# Designing a nanobody against a bacterial DUF1090 family protein

The target, a DUF1090 family protein: MKKLILLGIISSIAMADCSYKINKLERELSYAKQYGNFNRVRGLENALANVRAHCGGGSVYNNDYYTRKNEIKDTIERLEDEAERKIDRIEDKLDELNDMKNSMSKDEYKRRKAELKAEKNRIKDEYKRQKQALKNSYKY

The starting nanobody: EVQLVESGGGLVQPGRSLTLSCAASGFTIALSLMGWYRQAPGKQRELVAAIGLSGTNYADSVKGRFTISRDNAKNSIYLQMNSLRPEDTALYYCTAYNLLTREQYWGQGTQVTVSS

Folding the sequences together gives this model.
Amino acid sequence: MKKLILLGIISSIAMADCSYKINKLERELSYAKQYGNFNRVRGLENALANVRAHCGGGSVYNNDYYTRKNEIKDTIERLEDEAERKIDRIEDKLDELNDMKNSMSKDEYKRRKAELKAEKNRIKDEYKRQKQALKNSYKY
Amino acid sequence: EVQLVESGGGLVQPGRSLTLSCAASGFTIALSLMGWYRQAPGKQRELVAAIGLSGTNYADSVKGRFTISRDNAKNSIYLQMNSLRPEDTALYYCTAYNLLTREQYWGQGTQVTVSS
């Protein structure tokens, strides 16, 4: 009974150590990806794979699959936020242009307004195209 | 086929500016780490600037003078190089690390020469 209890305690400590190591490496990997540290990303990906294999985690394929799904989801969210910020800046320019419309010719106002609206549409179309390309990558 | 095509290199005088472009095809840069390396004759290739998913990092020698940017819609990155110095003379390479395939890609390079 004491040997079984001690073995159970050691096993629990080893599993907590694995979870701690994995969580630490995942945080470090996220930071390296955020700032584009190429060599560190590759090193952390290798270290994480080794720790998961040593700690008897689930299928490496299934874990890698869910990591990729989350990466694509997060990337779509960042692309959407980027597009929204660009569109917001264009809406601000449209508001500013409208406030100034009486201090320019009708033709100049129409030209500037059309240019801003066209740029807004280009941003929307490119975001849609990129989102679809990422979703197609997700499906595999 | 994955390609990275650099452009914008040339001969410039010290103190002037230059903008490098790198257009990617065959993958989306939105899920890639992107960057610029350079190599001067007889020296090892060194990092100049990198742009990750939300941030950037720079070599100390170029901080405050160079700016990396990304346009996911054009699938391109850029390097704005201001206050150029003769020691910036090098072959500049675009690189990408695709986070889905875990493959690193390199362009063929564009020459930047800073001389009086």

Every binding outcome here is judged from a predicted structure, so structures and outcomes alike are computed, not measured.

## 1. Mutant L53F

True or false: with L53F, is the nanobody predicted to bind less well than the starting design?

False; predicted binding improves, and this becomes the best design so far. Either residue at this CDR2 position rests against target Lys33 and Arg78 and forms backbone hydrogen bonds with target Lys33 and Gln34. The partners are unchanged, but a broad ring may cover their long side chains better.

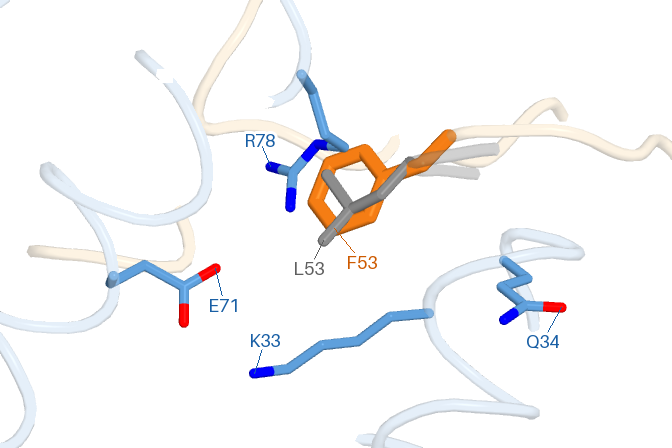
L53F beside target Lys33, Gln34, Glu71 and Arg78, with the old side chain gray, the new one orange and target residues blue. Throughout, dashed lines are the polar contacts of just the one model drawn; the description keeps to bonds found in a majority of the models.

## 2. Mutant T56M

Would T56M be expected to bind the target less well than the best design so far?

No, comparable binding is predicted. Threonine and methionine at this CDR2 position both only graze target Tyr35, so the extra length seems to add little. The binder keeps Thr56.

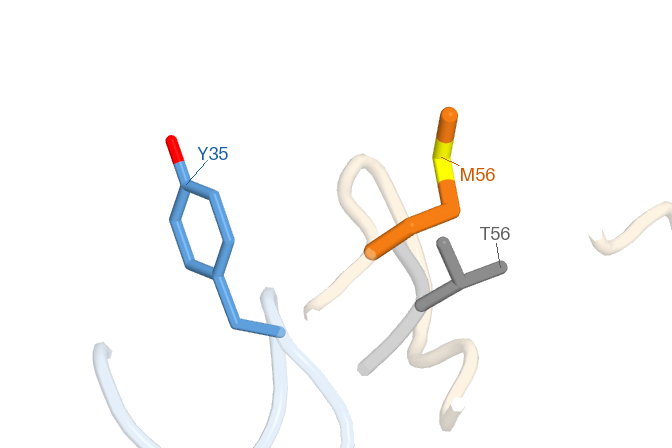
T56M beside target Tyr35.

## 3. Mutant S54R

I need a binder at least as good as the best design so far. Does S54R clear that bar?

Yes, it is predicted to match it, though it does not replace it. In CDR2, arginine retains serine's backbone hydrogen bond to target Gln34 and also leans against that residue, with no evident benefit.

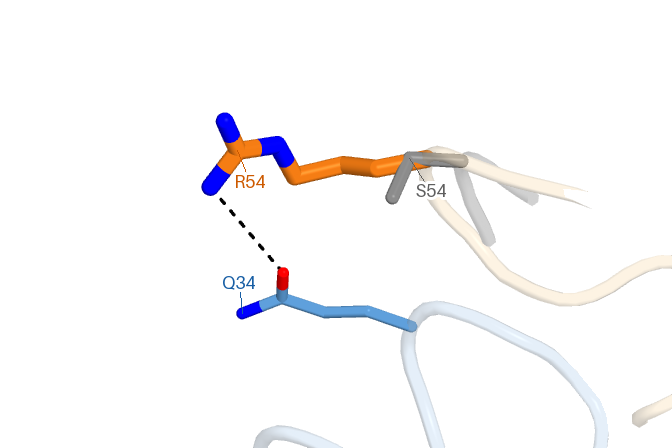
S54R beside target Gln34.

## 4. Mutant S54F, G55A, N57D

Would S54F, G55A and N57D together be preferred over the best design so far?

No, predicted binding is far weaker, and they are dropped. Binder Phe54 and Ala55 preserve CDR2's backbone bonds to target Gln34. The ring adds contact with target Gln34 and Arg78, and the alanine with target Tyr35. Binder Asp57, however, loses asparagine's hydrogen bond to that tyrosine's backbone. The new charge or the loss of glycine's flexibility may be costly, but neither is isolated.

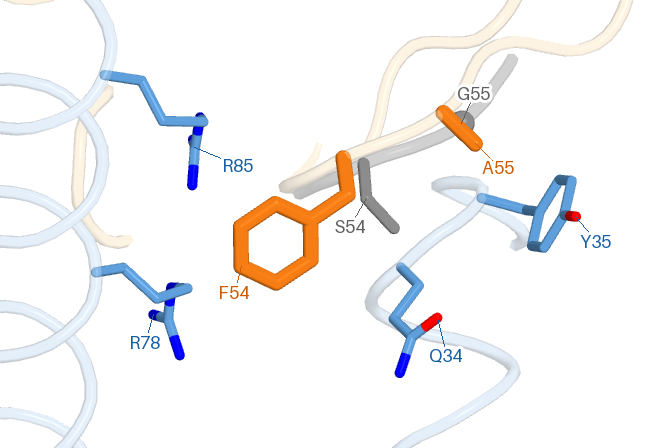
S54F and G55A beside target Gln34, Tyr35, Arg78 and Arg85.

## 5. Mutant F53E

What is the expected outcome of F53E relative to the best design so far?

Binding is expected to be greatly impaired, so the binder keeps Phe53. Glutamate holds the backbone bonds and the contact with target Lys33 but loses target Arg78. Elsewhere, binder Thr28, Ala30 and Leu100 part from target Leu134, Leu79 and Arg68, respectively. Despite its positive charges, this site seems to reward packing over an opposite charge.

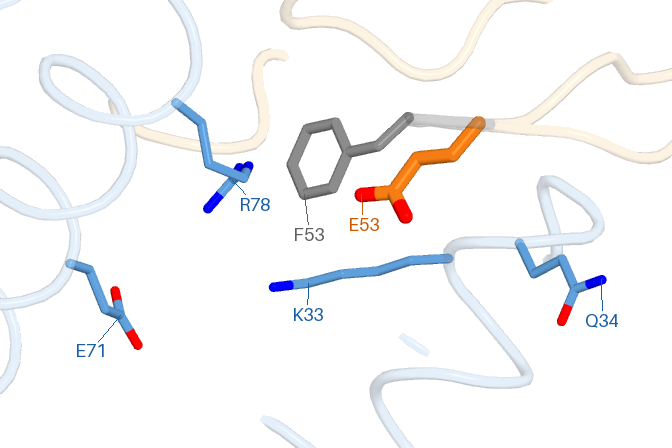
F53E beside target Lys33, Gln34, Glu71 and Arg78.

## 6. Mutant Y97S

Is the interaction likely to be reinforced by Y97S?

No, it is predicted to be severely undermined, and the substitution is discarded. In CDR3, Tyr97 lies against target Phe38, Val41, Arg42 and Glu45 and hydrogen-bonds to that glutamate. Serine is probably too small to fill this space, and the mutant cannot be placed reliably on the target.

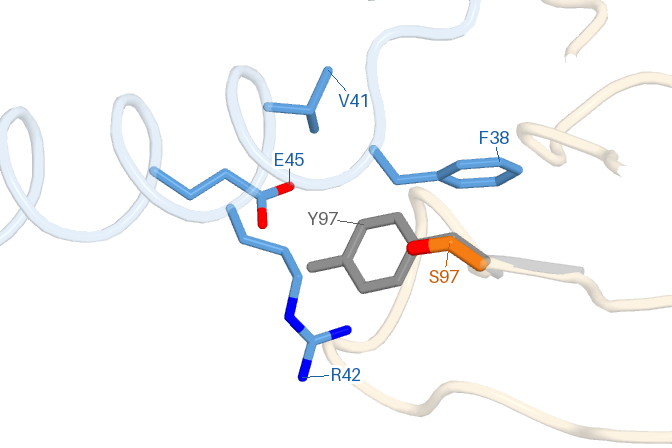
Y97S laid onto the earlier design's pose, beside target Phe38, Val41, Arg42 and Glu45.

## 7. Mutant A30F, L31M, I51L

True or false: with A30F, L31M and I51L, does the nanobody fall behind the best design so far?

True, predicted binding is weaker, and none is kept. In CDR1, Phe30 extends alanine's contact with target Leu79 to Thr75 and Leu134 and adds a backbone hydrogen bond to target Arg78. Binder Met31 gives up leucine's contact with target Glu71 and Ile72, while CDR2 position 51 still only brushes target Gly36. Binder Thr28, Leu33 and Leu99 also shed contacts, so the losses may outweigh the gains.

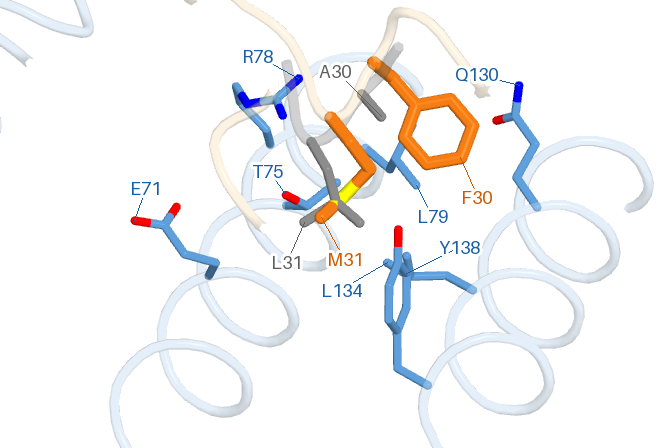
L31M and A30F beside target Glu71, Thr75, Arg78, Leu79 and Leu134.

## 8. Mutant M34F, G52Y, N57M

Would one anticipate a drop in predicted binding with M34F, G52Y and N57M?

Yes, binding is predicted to be far weaker than for the best design so far, which stands. No dependable bound arrangement emerges. Beforehand, CDR1's Met34 skims target Phe38, while in CDR2 Gly52 lightly touches target Lys33 through Gly36 and Asn57 bonds to the backbone of target Tyr35. Tyrosine may not fit where glycine sits, though the other substitutions could contribute.

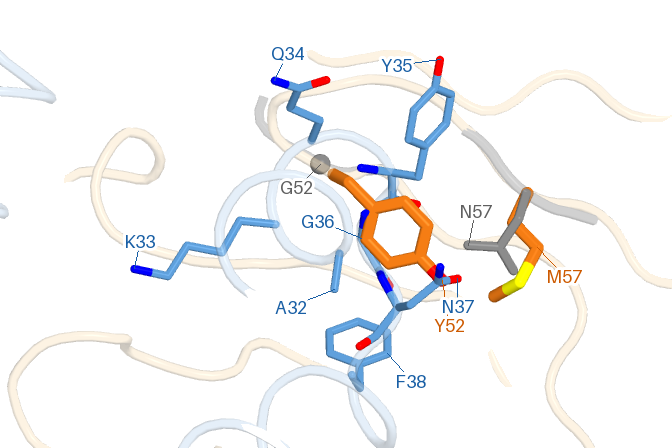
N57M and G52Y laid onto the earlier design's pose, beside target Ala32 through Phe38.

## 9. Mutant L33Q, A50Y, G55F

Does a mutant with L33Q, A50Y and G55F at least equal the best design so far?

No, it is predicted to fall far short, with no trustworthy placement, and is set aside. CDR1's Leu33 ordinarily nestles among target Lys33, Gly36, Phe38 and Val41. In CDR2, Ala50 meets target Phe38 and Gly55 pairs with the backbone of target Gln34. Polarity in a greasy patch and bulk in tight spaces are both plausible causes.

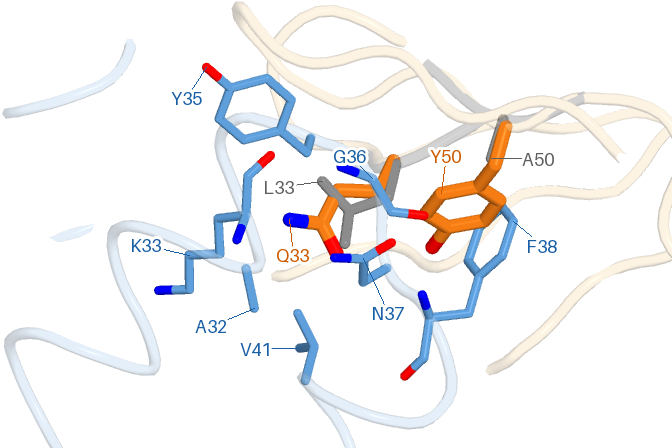
L33Q and A50Y laid onto the earlier design's pose, beside target Lys33, Gly36, Phe38 and Val41.

## 10. Mutant N57E

Would N57E be preferred over the best design so far for engaging the target?

No; neither is predicted to bind better, so the binder keeps Asn57. Glutamate trades the hydrogen bond to the backbone of target Tyr35 for packing against that residue, which suggests the bond is replaceable.

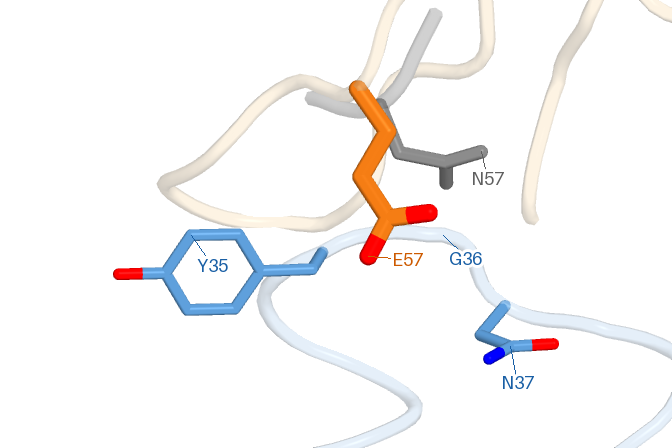
N57E beside target Tyr35, Gly36 and Asn37.

## 11. Mutant L31F

What outcome is expected for L31F relative to the best design so far?

Impaired binding is expected, so Leu31 stays in CDR1. Leucine touches target Glu71, Ile72, Thr75 and Leu134, whereas phenylalanine retains only Thr75 and Leu134. Binder Thr28 and Leu100 also lose target Leu134 and Arg68, respectively. The rigid ring may fit poorly against these helices and displace its neighbors.

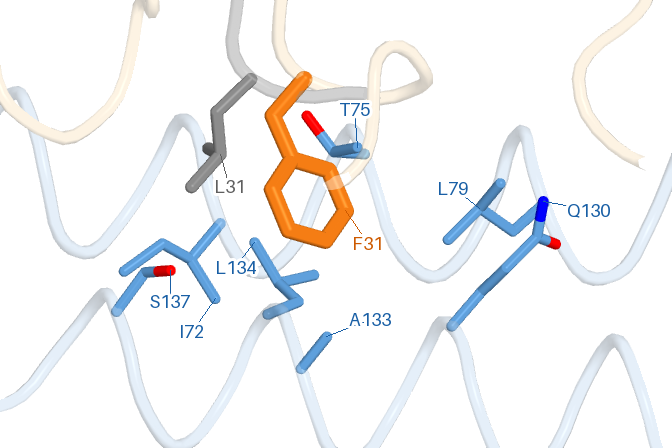
L31F beside target Ile72, Thr75, Leu79 and Leu134.

## 12. Mutant L31Y, Y97N, L99Y

Are L31Y, Y97N and L99Y likely to reinforce the interaction?

No, they are predicted to undermine it badly and are not adopted. The modelled complex is too uncertain to read new contacts from. The substitutions remove binder Leu31 from the target's helices, the ring of binder Tyr97 from the patch around target Phe38, and CDR3's Leu99 from target Lys33 and Glu71. The single mutants at 31 and 97 make both positions suspects.

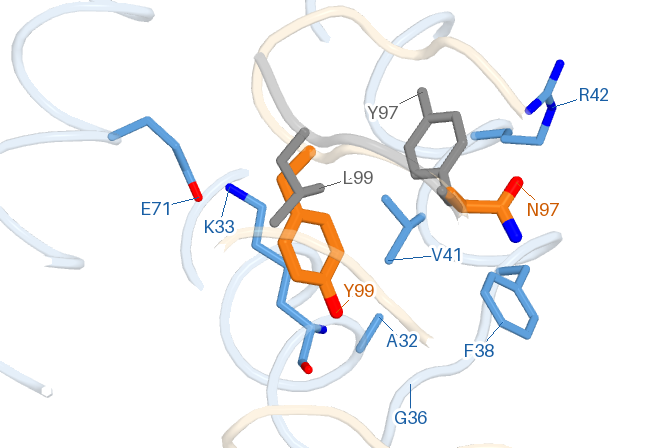
L99Y and Y97N laid onto the earlier design's pose, beside target Lys33, Phe38, Val41, Arg42 and Glu71.

## 13. Mutant T28N, F53L, L100V

True or false: do T28N, F53L and L100V leave the nanobody behind the best design so far?

True, it is predicted to bind less well, and the mutant is dropped. CDR1 position 28 still touches target Leu134, and binder position 53 keeps its partners. In CDR3, the shorter Val100 loses target Ile72 but stays against target Arg68, gaining a backbone hydrogen bond there. Undoing the favorable L53F probably explains some of the decline.

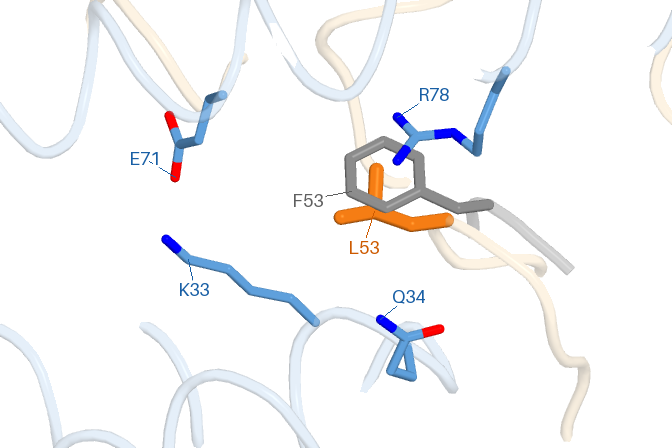
F53L beside target Lys33, Gln34, Glu71 and Arg78.

## 14. Mutant A30L, F53Y, L100Y

Would a mutant with A30L, F53Y and L100Y be expected to bind less well than the best design so far?

No, it is predicted to bind better, and it becomes the best design so far. Binder Leu30 keeps target Leu79 and also reaches Gln130 and Leu134. Binder Tyr53 preserves phenylalanine's contacts and adds hydrogen bonds to target Glu71 and Arg78. Binder Tyr100 stays against target Arg68 and Ile72, adding target Tyr138 and a backbone hydrogen bond to Arg68. Binder Arg102 now presses against that similarly charged arginine, apparently at a tolerable cost. No single substitution can be given the credit.

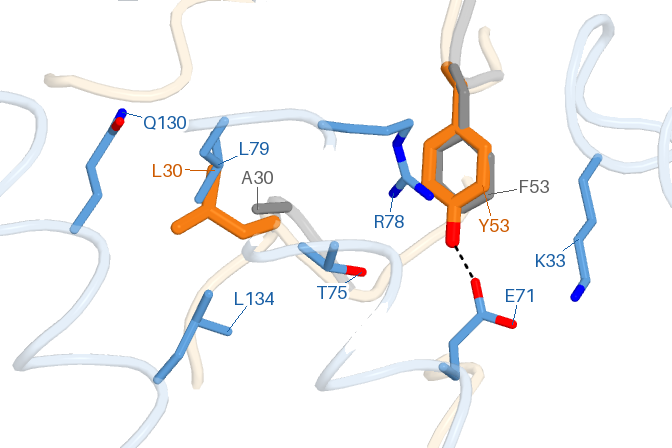
F53Y and A30L beside target Lys33, Glu71, Arg78, Leu79, Gln130 and Leu134.

## 15. Mutant S54G, Y97T, L99I

I need to match the best design so far. Do S54G, Y97T and L99I clear that bar?

No, predicted binding falls far short, with no credible bound position, and they are rejected. Beforehand, binder Ser54 pairs with the backbone of target Gln34, binder Tyr97 covers the patch around target Phe38, and binder Leu99 meets target Lys33 and Glu71. Given Y97S, losing the ring is a likely cause, though it is not isolated here.

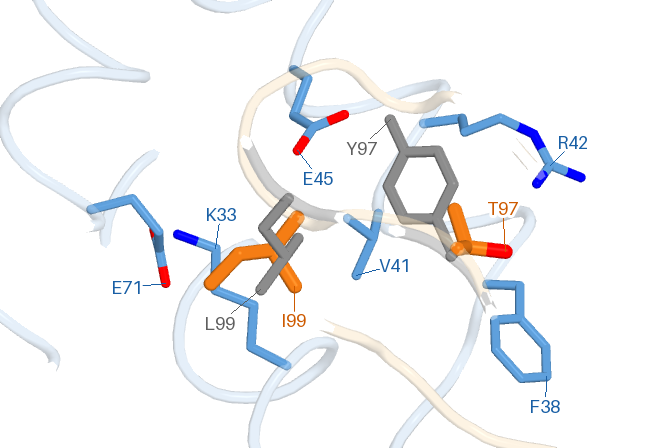
L99I and Y97T laid onto the earlier design's pose, beside target Lys33, Phe38, Val41, Arg42, Glu45 and Glu71.

## What does this target want from a binder?

The overall best is mutant 14, carrying A30L, L53Y and L100Y relative to the start. It is predicted to bind far better than the starting design, with moderate confidence in its modelled interface.

Its sequence: EVQLVESGGGLVQPGRSLTLSCAASGFTILLSLMGWYRQAPGKQRELVAAIGYSGTNYADSVKGRFTISRDNAKNSIYLQMNSLRPEDTALYYCTAYNLYTREQYWGQGTQVTVSS

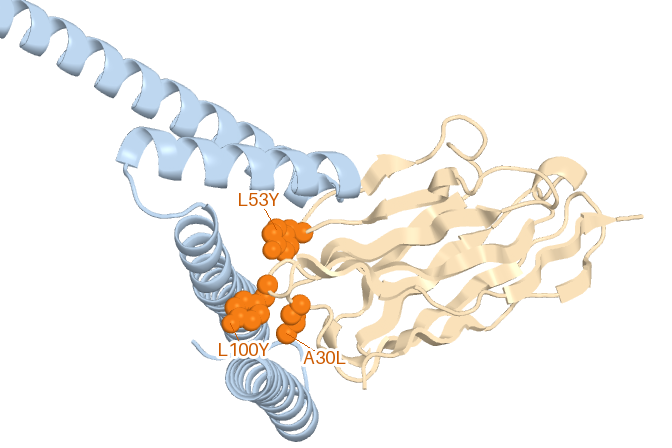
The final complex, with the target pale blue, the binder pale orange and side chains that differ from the start as orange spheres.

The predictions favor binder Tyr97 and Leu33 over the hydrophobic patch at target Phe38 and Val41, with binder Arg102 forming salt bridges to target Glu45 and Asp64. They favor an aromatic residue at binder position 53 against target Lys33 and Arg78, while the backbone of positions 53 to 55 bonds to target Gln34. Against the target's helices they prefer leucine at binder position 31, and Leu30 and Tyr100 do well in combination with Tyr53.

The single substitutions tried at binder positions 54, 56 and 57 make little predicted difference. The predictions disfavor a small polar residue at 97, glutamate at 53, phenylalanine at 31, and the tested combinations that enlarge binder Ala50, Gly52 or Gly55.